Scientist: A helical tyrosine stands out at this site on the target, a STAS domain-containing protein from Pseudomonadota.

The target sequence is MISCDGDRCTLQGPLTMDNVVAVLDEGSRLLPTGPRIVVDLAGVTEVDSAAVSLLLEWRRTAQRSGRKVEFANLSANLKSLAALYGVSDLLGG

The starting minibinder, 88 residues long, is SNESLVRILPGFIELAVLAVKKLVRKYKNGVSKEDIIKAVKKFKKENKKLIEAIKKNPKAKKLLENIAESAEDPLEKELLKMLLSDIN

How do they meet?

Colleague: The target's Tyr85 touches binder Leu15 and Ala19 on helix 1 and Phe43 on helix 2. Helix 1 also reaches target Asp25, Glu57 and Arg60, while binder Leu50 rests against target Met17. All structures and binding outcomes here are computer predictions, not measurements.

Scientist: Judge the Phe43Asn variant: does binding drop?

Colleague: Yes, predicted binding drops sharply. The phenylalanine lies against target Tyr85, and with a small polar amide in its place, no reliable binding arrangement emerges. Losing the aromatic contact is the likely cause.

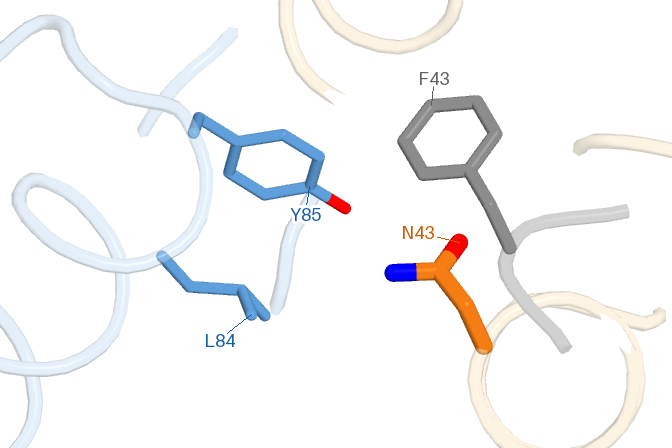
Phe43Asn near target Leu84 and Tyr85, with the old side chain gray, the new one orange and target residues blue. Here and below, any dashes link polar atoms that lie close in one sampled model; the discussion ignores those that don't recur across predictions.

Scientist: Do Ala19Phe and Met82Ala together hurt binding?

Colleague: No, they are predicted to help, and this variant becomes the parent. Binder position 19 still touches target Tyr85, and a ring plausibly covers it better than a methyl group. Binder position 82, on helix 4, has no persistent target contact either way, but neither mutation can be credited alone.

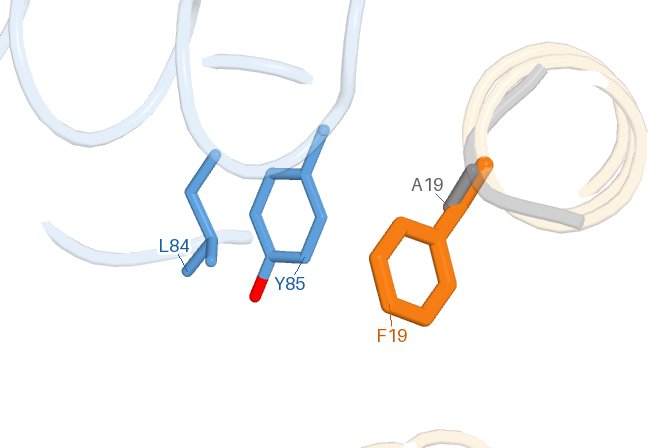
Ala19Phe beside target Leu84 and Tyr85.

Scientist: Characterise the outcome of Phe43Asn with Leu63Tyr.

Colleague: Severely impaired binding, as modelled. The asparagine hydrogen-bonds to target Tyr85 in place of the ring's packing, and helix 1 loses contacts with target Glu57, Arg60 and Val87. Binder position 63, on helix 3, stays out of the interface. The parent stands.

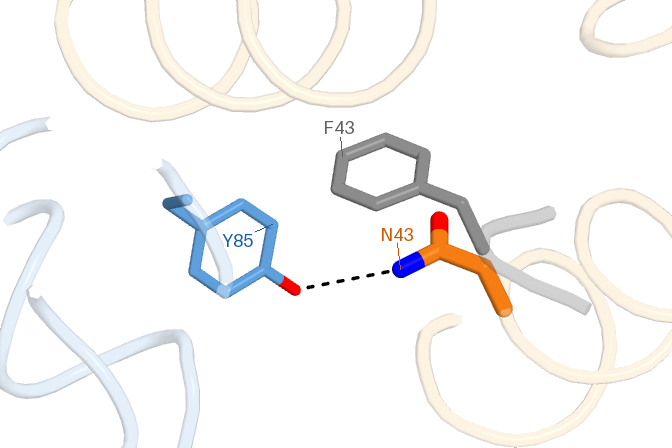
Phe43Asn beside target Tyr85.

Scientist: Would Phe19Met with Leu50Trp be a step backward?

Colleague: Yes, predicted binding worsens greatly. In the parent, Phe19 meets target Tyr85 and Leu50 meets target Met17, but the variant cannot be placed with confidence. Tryptophan may be too bulky, or flexible methionine a poor substitute for a ring.

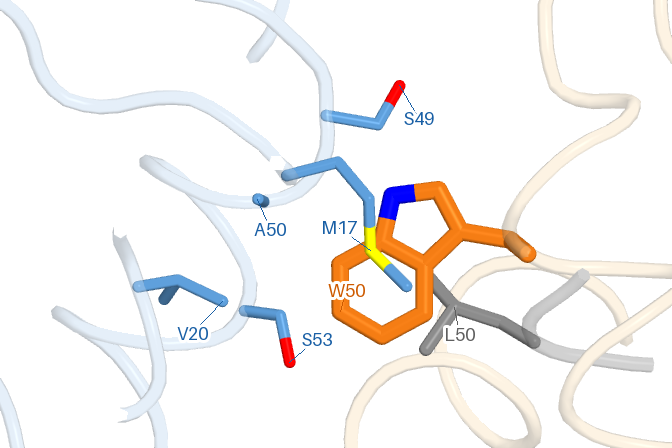
Leu50Trp among target Met17, Val20, Ser49, Ala50 and Ser53.

Scientist: Judge Val20Ala with Glu69Asp: does binding drop?

Colleague: No, it holds steady in the prediction. These binder positions, on helices 1 and 3, make no lasting target contact before or after, which probably explains why shortening them matters little. Neither mutation is kept.

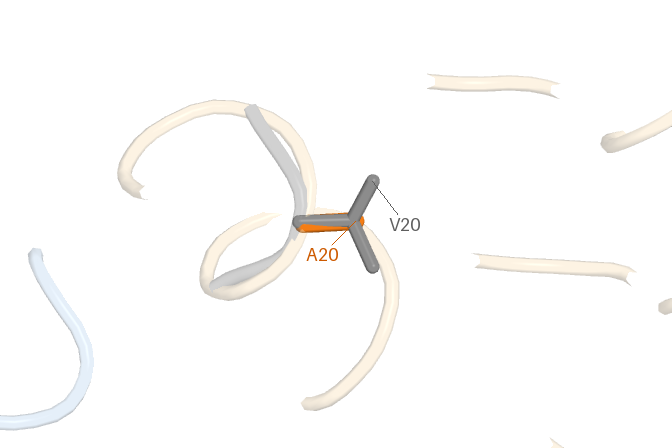
Val20Ala, with no target residue close enough to draw.

Scientist: Do Gly11Glu and Glu14Trp hurt binding?

Colleague: Yes, they hurt predicted binding. On helix 1, Gly11's backbone hydrogen bond to target Glu57 gives way to a glutamate touching target Ser53, Leu56, Glu57 and Arg60. It forms a salt bridge with that arginine but sits near Glu57's like charge. Binder Trp14 loses the contact Glu14 has with target Arg60, and binder Arg7 loses its bridge to target Asp25. Repulsion or those losses could outweigh the gains.

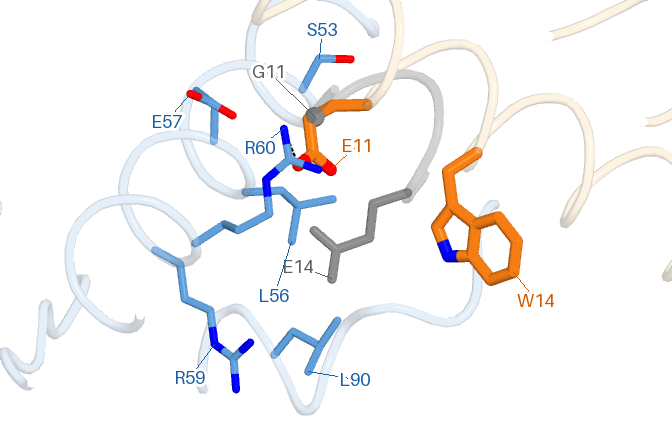
Gly11Glu and Glu14Trp with target Ser53, Leu56, Glu57, Arg59, Arg60 and Leu90.

Scientist: Characterise Phe43Asn alone, now on the parent carrying Phe19.

Colleague: Greatly impaired binding is predicted. Packing against target Tyr85 again becomes a hydrogen bond, and binder Glu14 parts from target Arg60. Apparently neither that bond nor the binder's Phe19 makes up for the missing ring.

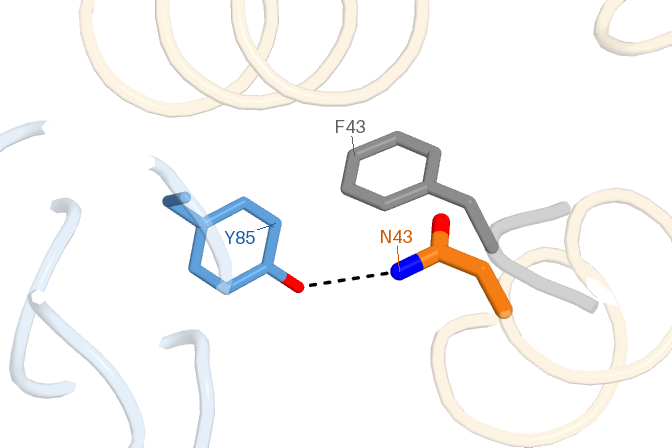
Phe43Asn next to target Tyr85.

Scientist: Would Asn29Ala be a step backward?

Colleague: No, the prediction is more like standing still. Neither side chain at this helix 1 position holds on to the target, and the parent keeps its asparagine.

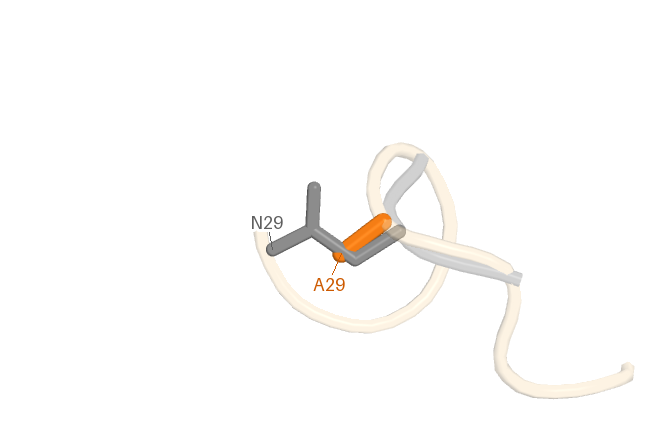
Asn29Ala, with no target residue near enough to show.

Scientist: Judge the Ser70Ala variant: does binding drop?

Colleague: No, computed binding stays about level. This helix 3 position has no stable target contact with or without its hydroxyl, and the mutation is not carried forward.

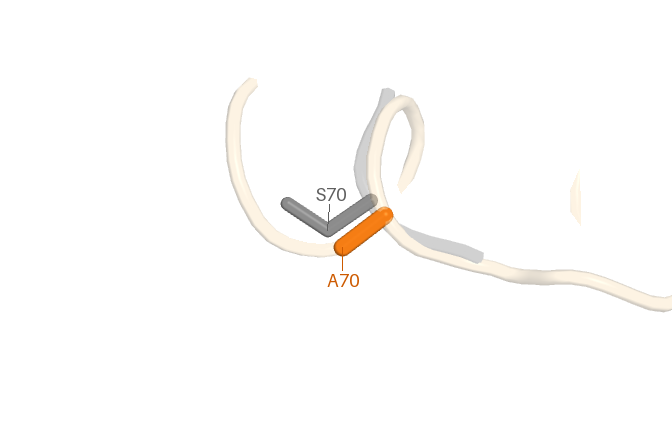
Ser70Ala, with no target residue within drawing range.

Scientist: Do Phe19Lys and Phe43Tyr hurt binding?

Colleague: Yes, modelled binding suffers badly. Both new side chains still touch target Tyr85, and binder Tyr43 adds a hydrogen bond to it. Helix 1 gains contacts with target Val21, Leu24 and Asp25 but loses others with Glu57, Arg60 and Val87. Burying a charge or a hydroxyl beside the target's ring may be costly, though the effects cannot be separated.

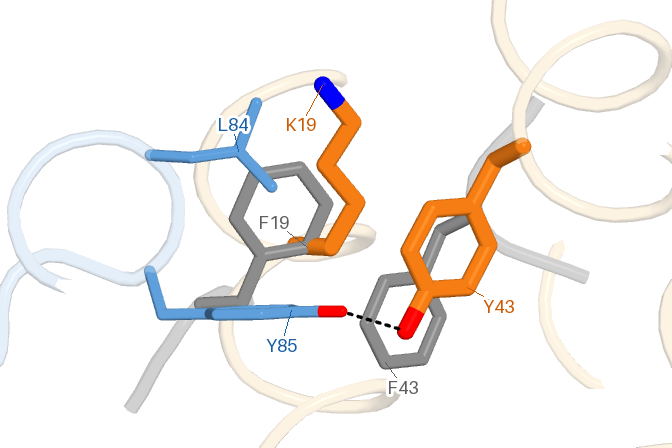
Phe19Lys and Phe43Tyr beside target Leu84 and Tyr85.

Scientist: Characterise the outcome of Phe12Ser with Leu15Phe.

Colleague: Much weaker predicted binding. In the parent's helix 1, Leu15 nestles among target Val52, Leu56, Tyr85 and Val87, while Phe12 only grazes target Ser53. The variant yields no trustworthy complex. A ring may crowd the leucine's space, or serine may remove support for the helix.

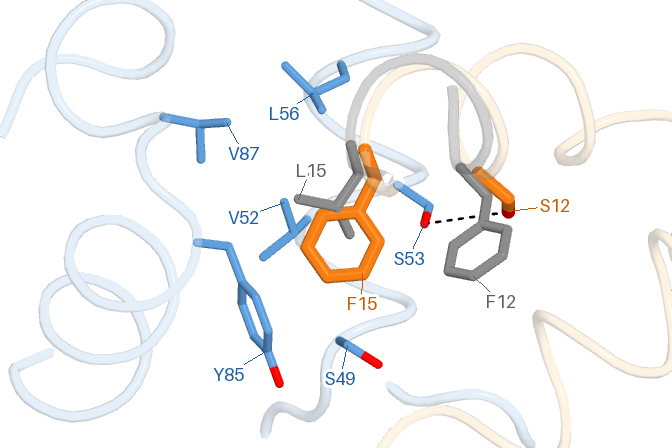
Leu15Phe and Phe12Ser with target Ser49, Val52, Ser53, Leu56, Tyr85 and Val87.

Scientist: Would Pro10Ile be a step backward?

Colleague: No, it is a large predicted step forward, and this becomes the parent. The proline just brushes target Glu57 and Arg60, and isoleucine makes no consistent target contact, so direct contacts don't explain the gain. Proline lacks a backbone amide hydrogen, so replacing it may regularise helix 1. That helix's contacts do shift: binder Ser1 and Ser4 gain hydrogen bonds to target Asp25, while binder Arg7 leaves target Leu24 and Asp25.

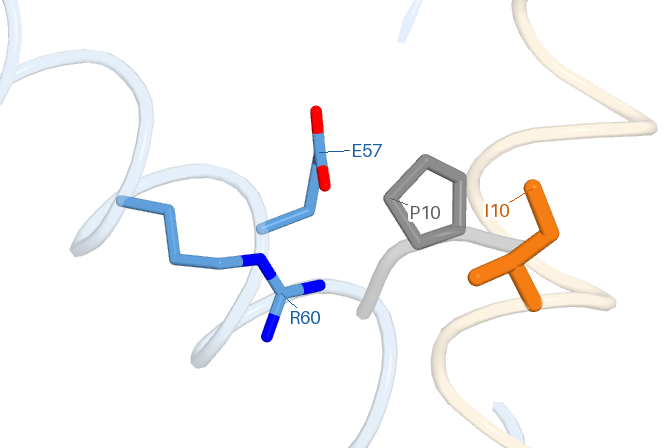
Pro10Ile near target Glu57 and Arg60.

Scientist: Judge the Arg7Asn variant: does binding drop?

Colleague: No, it is expected to hold steady. The parent's Arg7 now forms a salt bridge with target Glu57. Asparagine keeps the contact without the charge pairing, suggesting that the bridge adds little. Arginine stays.

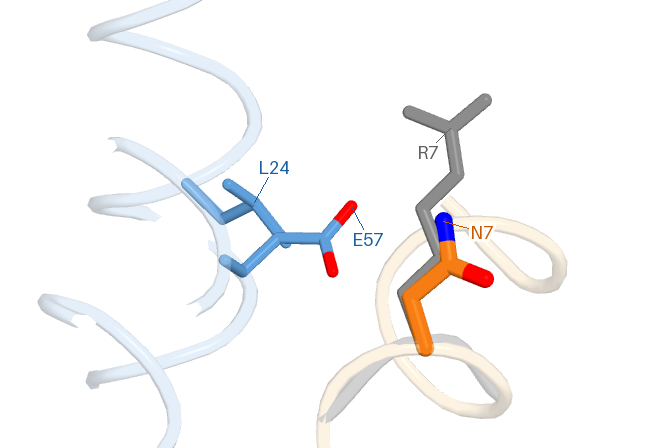
Arg7Asn with target Leu24 and Glu57.

Scientist: Does Leu50Arg hurt binding?

Colleague: Yes, it hurts computed binding. Arginine retains leucine's contacts with target Met17, Ser49 and Ala50 and adds a salt bridge to target Asp48. However, binder Lys49 loses target Met17, and binder Ile8 and Leu15 lose interactions with target Ser53. This largely nonpolar patch probably suits leucine better.

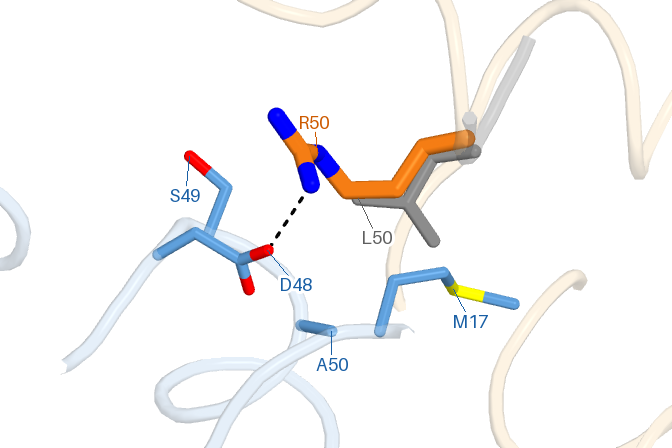
Leu50Arg among target Met17, Asp48, Ser49 and Ala50.

Scientist: Characterise the outcome of Gly11His.

Colleague: Essentially unchanged binding, as predicted. The parent's glycine only skims target Ser53 and Arg60. Histidine lies against both, plus target Leu56 and Glu57, and hydrogen-bonds to the glutamate. There seems to be room here, but the added contacts bring no clear benefit, so glycine remains.

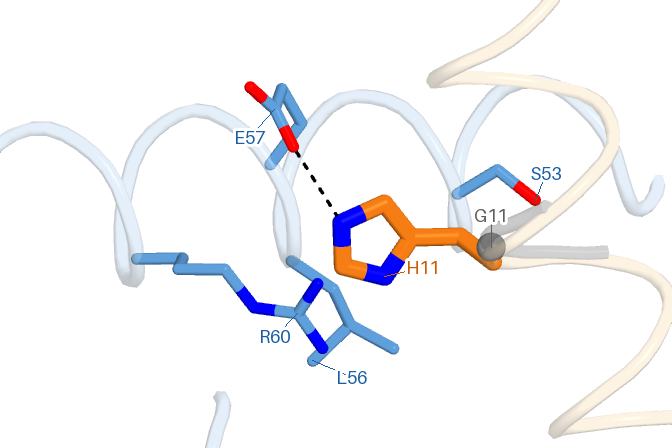
Gly11His with target Ser53, Leu56, Glu57 and Arg60.

Scientist: Would Arg7Lys with Leu15Phe be a step backward?

Colleague: Yes, predicted binding worsens. Lysine preserves the bridge to target Glu57 but approaches the like charge of target Arg64. Phenylalanine keeps leucine's contacts and adds target Leu56, yet binder Phe19 comes off target Tyr85 and binder Glu14 loses its bridge to target Arg60. The larger ring may displace its neighbours, though lysine could share the blame.

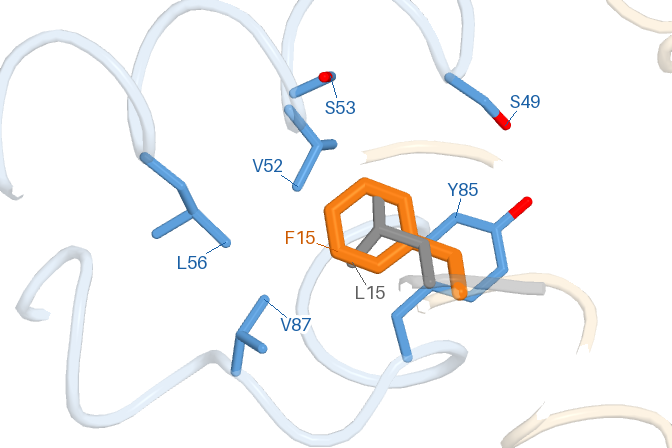
Leu15Phe among target Ser49, Val52, Ser53, Leu56, Tyr85 and Val87.

Scientist: Which design is best overall?

Colleague: The one carrying Pro10Ile, Ala19Phe and Met82Ala, which has a confidently modelled interface and far better predicted binding than the start.

Its sequence is SNESLVRILIGFIELAVLFVKKLVRKYKNGVSKEDIIKAVKKFKKENKKLIEAIKKNPKAKKLLENIAESAEDPLEKELLKALLSDIN

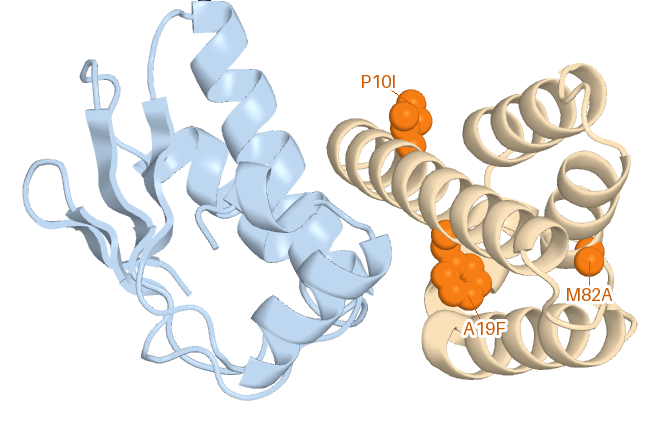
The whole final complex, with the target pale blue, the binder pale orange and side chains that differ from the start as orange spheres.

Scientist: What does this target want from a binder?

Colleague: The predictions favor nonpolar side chains around target Tyr85: binder Phe43, which has the clearest evidence, along with Phe19 and Leu15. Aliphatic side chains cover other nonpolar patches, with binder Ile8 against target Val20, Leu24 and Leu54, and binder Leu50 against target Met17. Polar contacts complete the modelled interface, including binder Ser1 and Ser4 with target Asp25, binder Glu14 with target Arg60, and binder Asn47 with target Ser49.

On the binder, the predictions also favor isoleucine over proline at 10, and tolerate asparagine at 7 or histidine at 11. They argue against asparagine at 43 and arginine at 50 and, less certainly because the mutations come paired, against lysine or methionine at 19, bulky rings at 15 or 50, and glutamate at 11. Here they favor preserving nonpolar packing over trading it for an extra hydrogen bond or salt bridge.